Researcher: The target is a STAS/SEC14 domain-containing protein from Myxococcota.

Target sequence: MEVEVVSEGPVHCFAALGNVLLSVYWGAPDAAVLHDRIAWVERVRASHGKGGLLVVVCDGASGSLPDAAFRERSRAQAQRFEDTIVFSASVIEGDGVLPGLVRAFLRGLALLAPRRVETAFFERVEPAAAWVEARAVPHGGPDATQLRNALETLRARRLP

Starting binder: SLSSSEIKEELRSTAREIKKKIKASNNDKALKQFNEVIDEVEDDDDNDVLLIMFFLDIIIKSV

This is the structural model for those sequences.
């Protein structure tokens, strides 16, 4: 199973590994980049039925917050694809109190969400990849080793 | 299990603790951005959790 780069820019990379979209960020990209993943979602629906996301914001990420167009489009896509994109893992690195509080806040916010997407937050890629494997492999998706190796390759594309 | 109002109270408490940590870093930009995110969360009950994650992860990586 090979990594397919779906979209790439100065502050983002979306890459498909079967029914998992790896999303790596170094800042907030333009809203138009969210359009680039639609064809992939449709392929997953046809080929696997179900898939999900594995998301990392890299060290050194900075810049402006996502604008209103990015927010609106992200929300619309989450609703549009909730029958196909059924799991999402986010890696929020850091062992200190502040990252820990952010993960706790997000876990609480996820409990209030009306959507069917199973969502989890992790301190490291290793547990996130295992969590994604458990949900992706039953639908013909990648294992944890493939996920970790692909993420390492993608993160290296924008070395600090 | 926690009710919706209990979860909202926990979120407010956690947000206050995050704000304290950002304020202690003396990063005025990060504090301003955090306040903007929290205002958005309070204004809308149908939040996009992945988007809020994206905001918060960028903010904490800047402090």
């Amino acid at each position: 199973m090979e990594v397919e780069v779906v979209s790439e820019g100065p502050v983002h990379c979306f890459a498909a590994l079967g029914n998992v979209l790896l999303s790596v960020y170094w800042g907030a990209p333009d809203a138009a980049v969210l359009h680039d993943r639609i064809a992939w979602v449709e392929r997953v629906r046809a080929s696997h039925g179900k898939g999900g996301l594995l998301v990392v914001v890299c060290d050194g990420a900075s810049g402006s917050l996502p604008d209103a167009a990015f927010r609106e489009r992200s929300r619309a896509q989450a609703q549009r694809f909730e029958d196909t994109i059924v799991f999402s893992a986010s890696v929020i690195e850091g062992d200190g109190v502040l990252p820990g509080l952010v993960r706790a806040f997000l876990r609480g916010l996820a409990l209030l969400a009306p959507r069917r997407v199973e969502t989890a937050f992790f301190e490291r890629v290793e547990p996130a990849a295992a969590w994604v494997e458990a949900r992706a492999v039953p639908h013909g998706g990648p294992d944890a080793t493939q996920l970790r190796n692909a993420l390492e390759t993608l993160r290296a594309r924008r070395l600090p | 299990s926690l009710s919706s109002s209990e979860i909202k109270e926990e979120l407010r408490s956690t947000a206050r603790e995050i704000k304290k940590k950002i304020k202690a870093s003396n990063n005025d930009k990060a504090l301003k951005q955090f306040n903007e995110v929290i205002d958005e969360v309070e204004d809308d009950d149908d939040n996009d959790v992945l988007l809020i994650m994206f905001f918060l992860d960028i903010i904490i990586k800047s402090v």

Modeller: Every structure and binding outcome here is a computed prediction, not a measurement.

Researcher: The first trial is E36Y/V37F, in binder helix 2. Glu36 has no steady contact, and Val37 grazes target Leu65. How does it compare with the start?

Modeller: Behind it in predicted binding, so the start stays. Tyr36 brushes target Arg71 and Phe37 meets target Phe105, but contacts elsewhere disappear. The rings may crowd the fit.

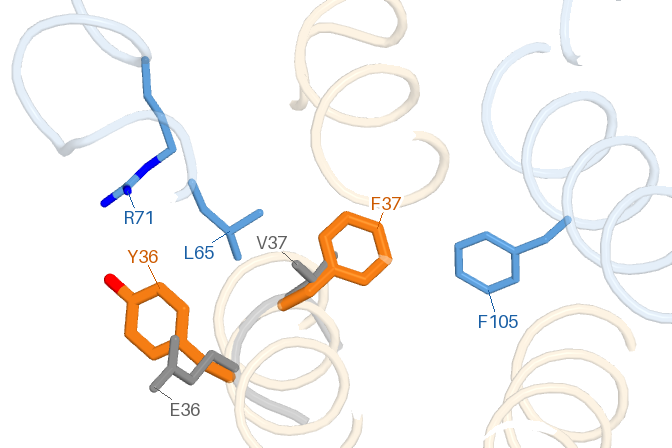
E36Y/V37F near target Leu65, Arg71 and Phe105, with old side chains gray, new ones orange and target residues blue. The close-ups each come from a single predicted structure, whose polar contacts are dashed; the text goes by what most predictions agree on, which may be fewer bonds.

Researcher: In I7R/L11P/L51Y, helix 1's Ile7 and Leu11 lie along target Phe105 to Leu112, and helix 3's Leu51 meets target Pro66, Phe70 and Arg71. Is this affinity-enhancing or reducing?

Modeller: Expected to be sharply reducing. Arg7 only grazes target Leu112, and Tyr51 trades target Pro66 and Phe70 for a hydrogen bond to Arg75. Proline may also distort helix 1.

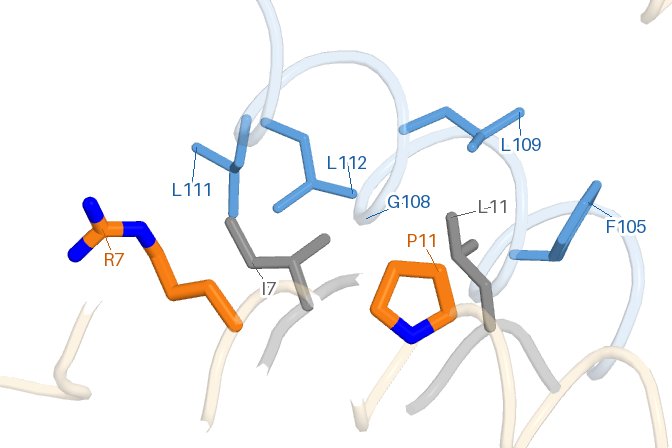
L11P/I7R beside target Phe105, Gly108 and Leu112.

Researcher: L50D/I52V/D57K changes helix 3, where Leu50 touches target Ser88, Ile52 target Leu106 and Leu109, and Asp57 target Val57 and Ile92. Does it disrupt association?

Modeller: Yes, severely, in the prediction. Val52 keeps its partners, while Asp50 and Lys57 hydrogen-bond to target Ser88 and the Val91 backbone. Some packing elsewhere goes, but the contacts hardly explain such a drop.

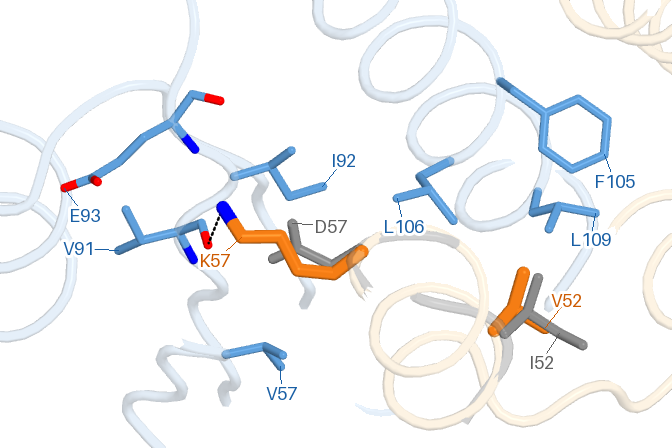
D57K/I52V with target Val57, Val91, Ile92 and Leu106.

Researcher: For L11F/Q33E/I38L, binder Leu11 and Ile38 share target Phe105, and Gln33 rests on target Leu65. Is it likely to hurt the interaction?

Modeller: Yes, it is predicted to hurt badly. No reliable bound arrangement emerges, so new contacts are unknown. Reshaping two side chains around one target ring may spoil their fit.

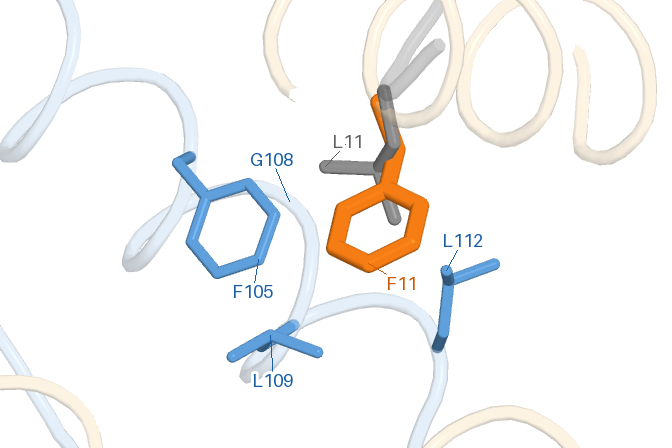
L11F with target Phe105, Gly108 and Leu109.

Researcher: I18T/L51K replaces binder Ile18, against target Leu98, Leu101, Val102 and Phe105, and binder Leu51, against target Phe70 and Arg71. Keep or toss?

Modeller: Toss; predicted binding is far worse, and the binder's placement is uncertain. Threonine probably underfills a greasy patch, while lysine brings positive charge near an arginine.

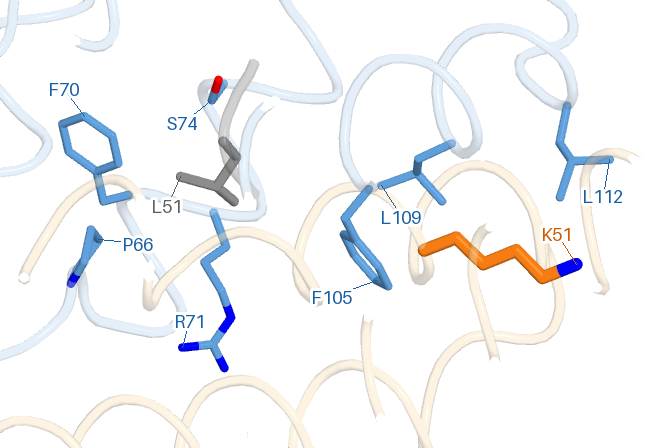
L51K, overlaid on the earlier pose, near target Pro66, Phe70 and Arg71.

Researcher: In L11D/M53I/K61V, Leu11 touches target Phe105, Met53 sits among target Val55, Ile92, Leu106 and Phe121, and Lys61 hydrogen-bonds to target Val57's backbone. Can it out-bind the start?

Modeller: No, it is predicted to fall far short, with no dependable pose. Possible costs include burying aspartate, forcing branched isoleucine into methionine's pocket and losing lysine's hydrogen bond.

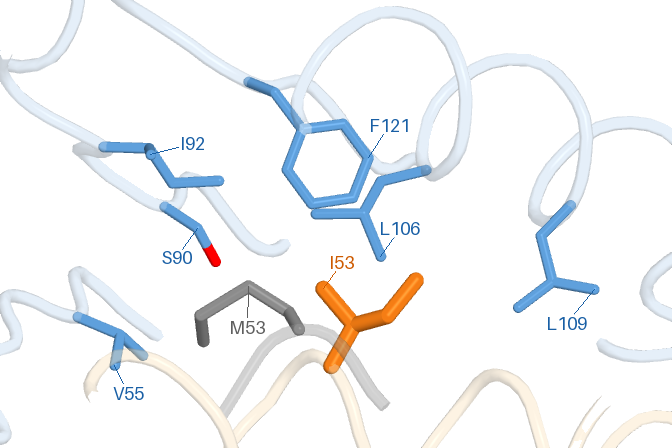
M53I, overlaid on the earlier pose, among target Val55, Ile92, Leu106 and Phe121.

Researcher: K21F/L50E alters helix 1's Lys21, touching target Val97, and helix 3's Leu50, touching target Ser88. How does it stack up?

Modeller: Ahead in predicted binding, so both mutations carry forward in the best design so far. Phe21 covers target Val97, Leu98 and Leu101, and Glu50 forms a salt bridge with target Arg37, which the shorter aspartate tried earlier does not. Wider hydrophobic cover, charge pairing or both could be responsible.

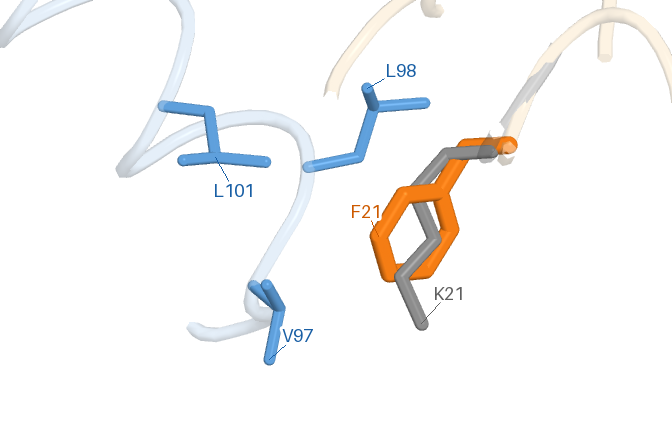
K21F with target Val97, Leu98 and Leu101.

Researcher: In T14D/F54Q, helix 1's Thr14 meets target Leu101 and Phe105, and helix 3's Phe54 lies against target Tyr25, Gly27, Ala28, Pro29 and Val57. Enhancing or reducing?

Modeller: Expected to reduce affinity greatly. Asp14 loses target Leu101, and Gln54 only skims target Tyr25, Val57 and Phe70. These nonpolar surfaces probably offer little in return for stripping water from polar groups.

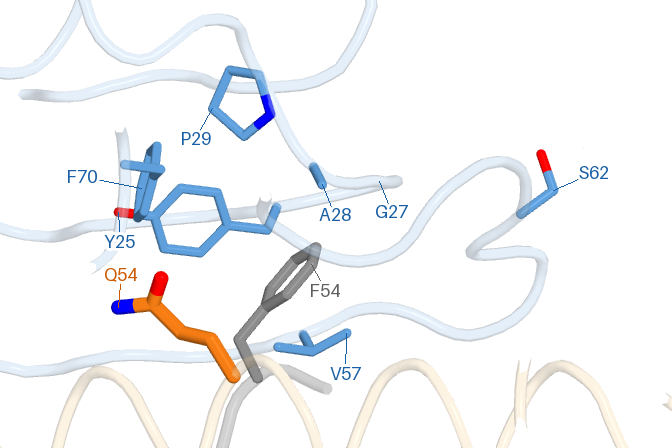
F54Q near target Tyr25, Pro29, Val57 and Phe70.

Researcher: With S4R/E40D/F55V, Ser4 grazes target Leu112, Glu40 pairs with target Arg71 and Arg75, and Phe55 covers target Ala28 and Ser64 to Pro66. Is association disrupted?

Modeller: Yes, modelled association weakens. Arg4 hydrogen-bonds to target Leu112's backbone, but Asp40 loses both salt bridges and Val55 retains only target Leu65 and Pro66. The shorter side chains seem to lack reach.

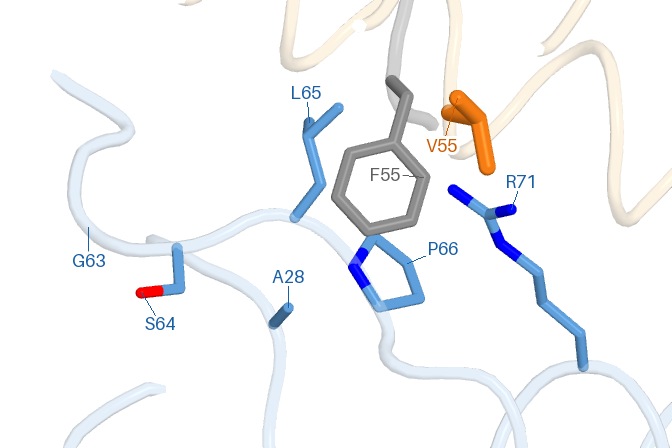
F55V beside target Ala28, Ser64, Leu65 and Pro66.

Researcher: In E36R/D46L, Glu36 brushes target Leu65, while the binder loop's Asp46 pairs with target Arg115 and makes a backbone hydrogen bond to target Arg75. Is that likely to hurt?

Modeller: Yes, predicted binding drops steeply, leaving no trustworthy pose. Removing two acids and adding an arginine plausibly suits this positively charged region poorly.

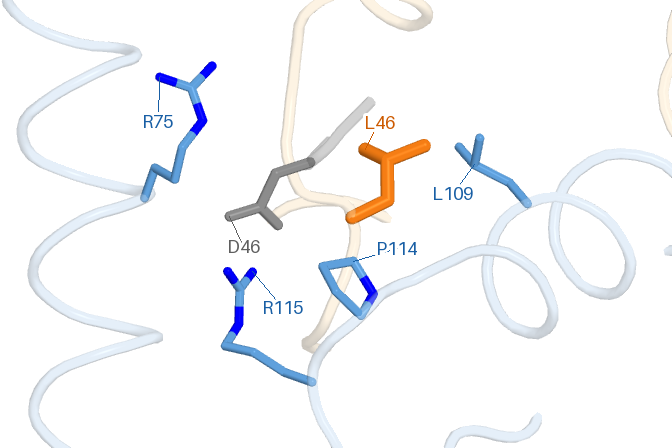
D46L, overlaid on the earlier pose, near target Arg75, Pro114 and Arg115.

Researcher: F21M/F54T/I60F changes Phe21, on target Val97, Leu98 and Leu101; Phe54, on the target's Tyr25 patch; and helix 3's Ile60, on target Leu98, Pro99 and Val102. Keep or toss?

Modeller: Toss; computed binding is much worse, and the binder shifts. Met21 loses target Leu101, Thr54 merely grazes target Pro66, and Phe60 keeps only target Pro99. The redistributed bulk probably mismatches the surface.

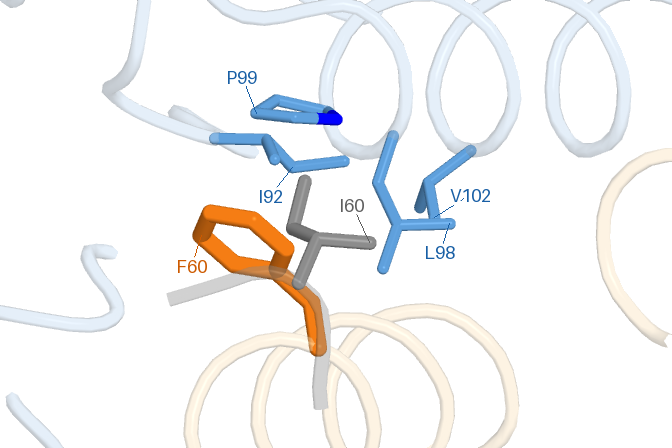
I60F with target Leu98, Pro99 and Val102.

Researcher: L11R/F21Y/I60K replaces Leu11, on target Phe105, Gly108 and Leu109, plus binder Phe21 and Ile60, which share target Leu98. Can it out-bind the best design so far?

Modeller: No, it is predicted to fall far short, without a reliable placement. Lysine's charge in a hydrophobic patch is one suspect, though no mutation is isolated.

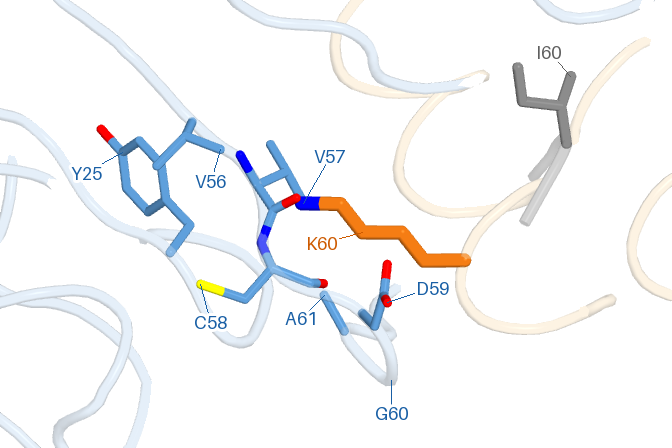
I60K, overlaid on the earlier pose, with target Tyr25, Val57 and Asp59.

Researcher: In E36L/D44P/M53Q, Glu36 skims target Leu65, loop residue Asp44 pairs with target Arg75, and Met53 fills its hydrophobic pocket. How does it compare?

Modeller: Far behind in predicted binding. Leu36 still only skims, Pro44 swaps the salt bridge for target Leu109 and Leu112, and Gln53 loses target Val55, Val57 and Ile92. Glutamine resembles methionine in size but is probably too polar here.

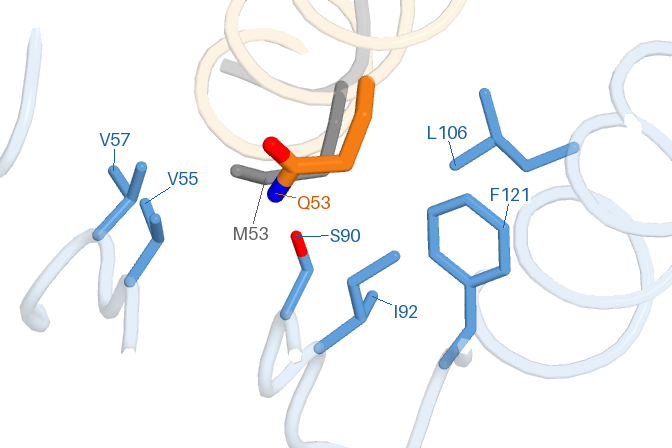
M53Q among target Val55, Val57, Ile92 and Phe121.

Researcher: For I18W/E50R/I52K, Ile18 sits between target Leu98 and Phe105, Glu50 pairs with target Arg37, and Ile52 touches target Leu109. Does affinity rise or fall?

Modeller: It is expected to fall sharply, with no clear pose. Tryptophan may be too large, Arg50 could repel target Arg37, and Lys52 may bury a charge.

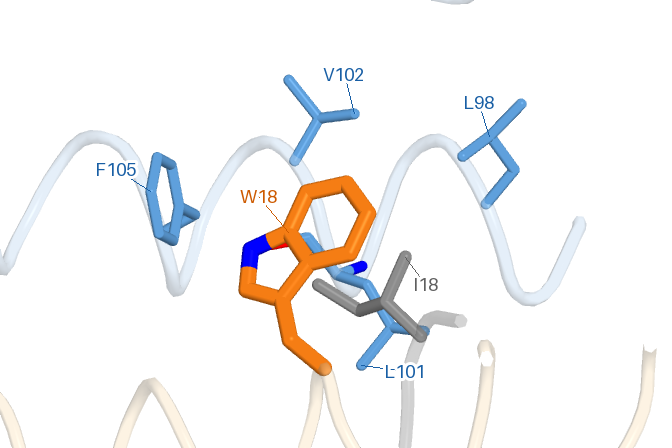
I18W with target Leu98, Leu101, Val102 and Phe105.

Researcher: I7M/I52M/I60V changes Ile7, on target Gly108, Leu111 and Leu112; Ile52, on target Leu109; and Ile60, on target Leu98, Pro99 and Val102. Does it disrupt association?

Modeller: Yes, strongly, as modelled. Met52 keeps its partner, but Met7 loses target Gly108 and Val60 loses target Pro99. Shape may matter beyond greasiness, though these modest losses explain the drop only partly.

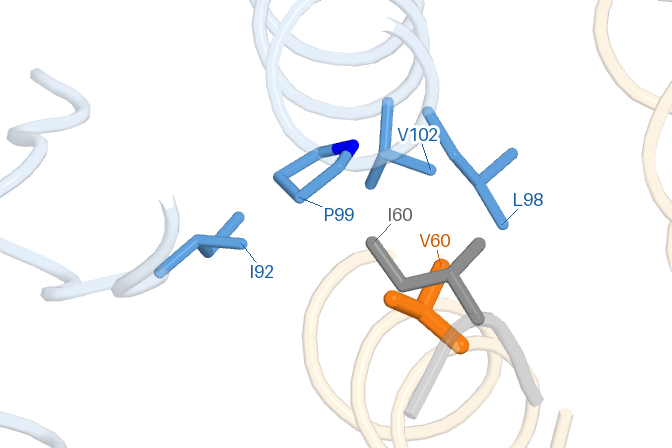
I60V beside target Leu98, Pro99 and Val102.

Researcher: In Q33N/I38V/D46N, Gln33 hydrogen-bonds to target Gly63's backbone, Ile38 meets target Phe105, and Asp46 pairs with target Arg115. Is the interaction likely to suffer?

Modeller: Yes, it is predicted to suffer heavily. All three interactions vanish, and the asparagines make only glancing contacts. Shorter reach and lost charge probably add up.

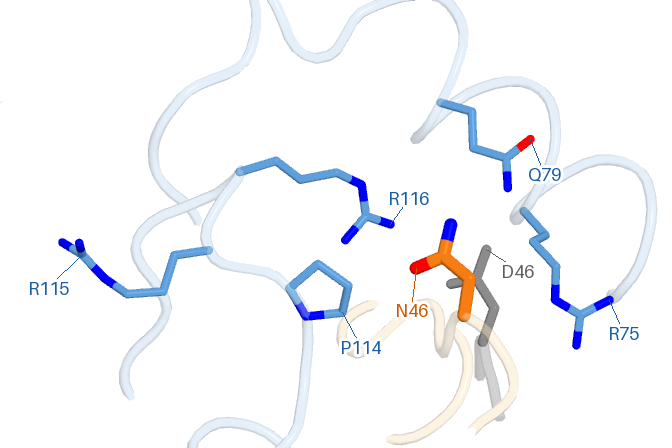
D46N near target Arg75, Pro114, Arg115 and Arg116.

Researcher: L11R/F55L/D57E replaces Leu11, on target Phe105, Gly108 and Leu109; Phe55, on the target's Leu65 loop; and Asp57, on target Ile92. Keep or toss?

Modeller: Keep; predicted binding improves. Arg11 lies against target Phe105 and Leu109, Leu55 against target Leu65, Pro66 and Arg71, and Glu57 against target Val57 and Ile92. Long charged side chains may pack with their stems while their tips reach water. L11R also appears in a much poorer variant, so its own effect is unclear.

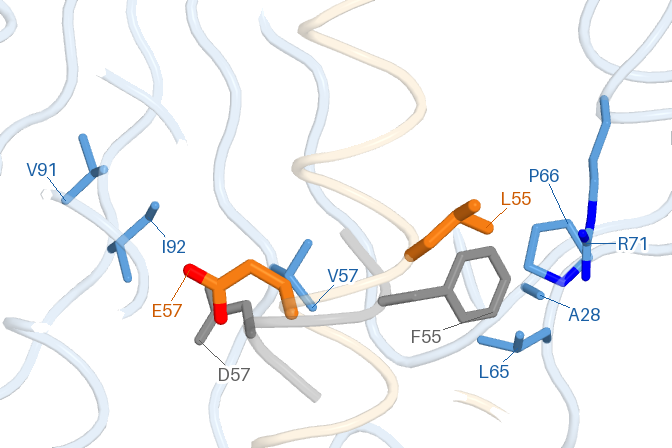
F55L/D57E with target Val57, Leu65, Pro66, Arg71 and Ile92.

Researcher: Which design is best overall?

Modeller: By prediction, the one carrying L11R/K21F/L50E/F55L/D57E: SLSSSEIKEERRSTAREIKKFIKASNNDKALKQFNEVIDEVEDDDDNDVELIMFLLEIIIKSV

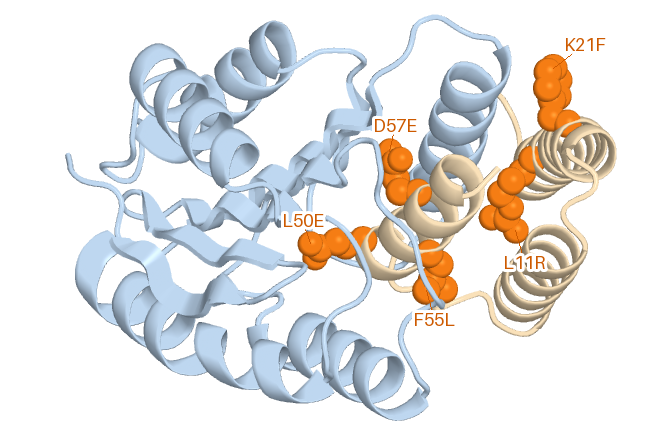
The final complex, with the target pale blue, the binder pale orange and side chains that differ from the start as orange spheres.

Researcher: What does this target want from a binder?

Modeller: The mutations come in groups, so individual preferences are inferences. The predictions favor closely fitted hydrophobic side chains: binder Ile7, Ile18, Phe21, Ile38, Ile52 and Ile60 along the target's Val97 to Leu112 helix, flexible Met53 in the pocket by target Phe121, aromatic Phe54 by target Tyr25, and leucines at 51 and 55 near target Arg71.

Around that core, they favor acids facing target arginines: binder Glu40, Asp46 and Glu50. Binder positions 11 and 57 accommodate arginine and glutamate, respectively. They disfavor polar groups in the core, resizing its isoleucines, proline within helix 1, and shortening, neutralizing or reversing those acids.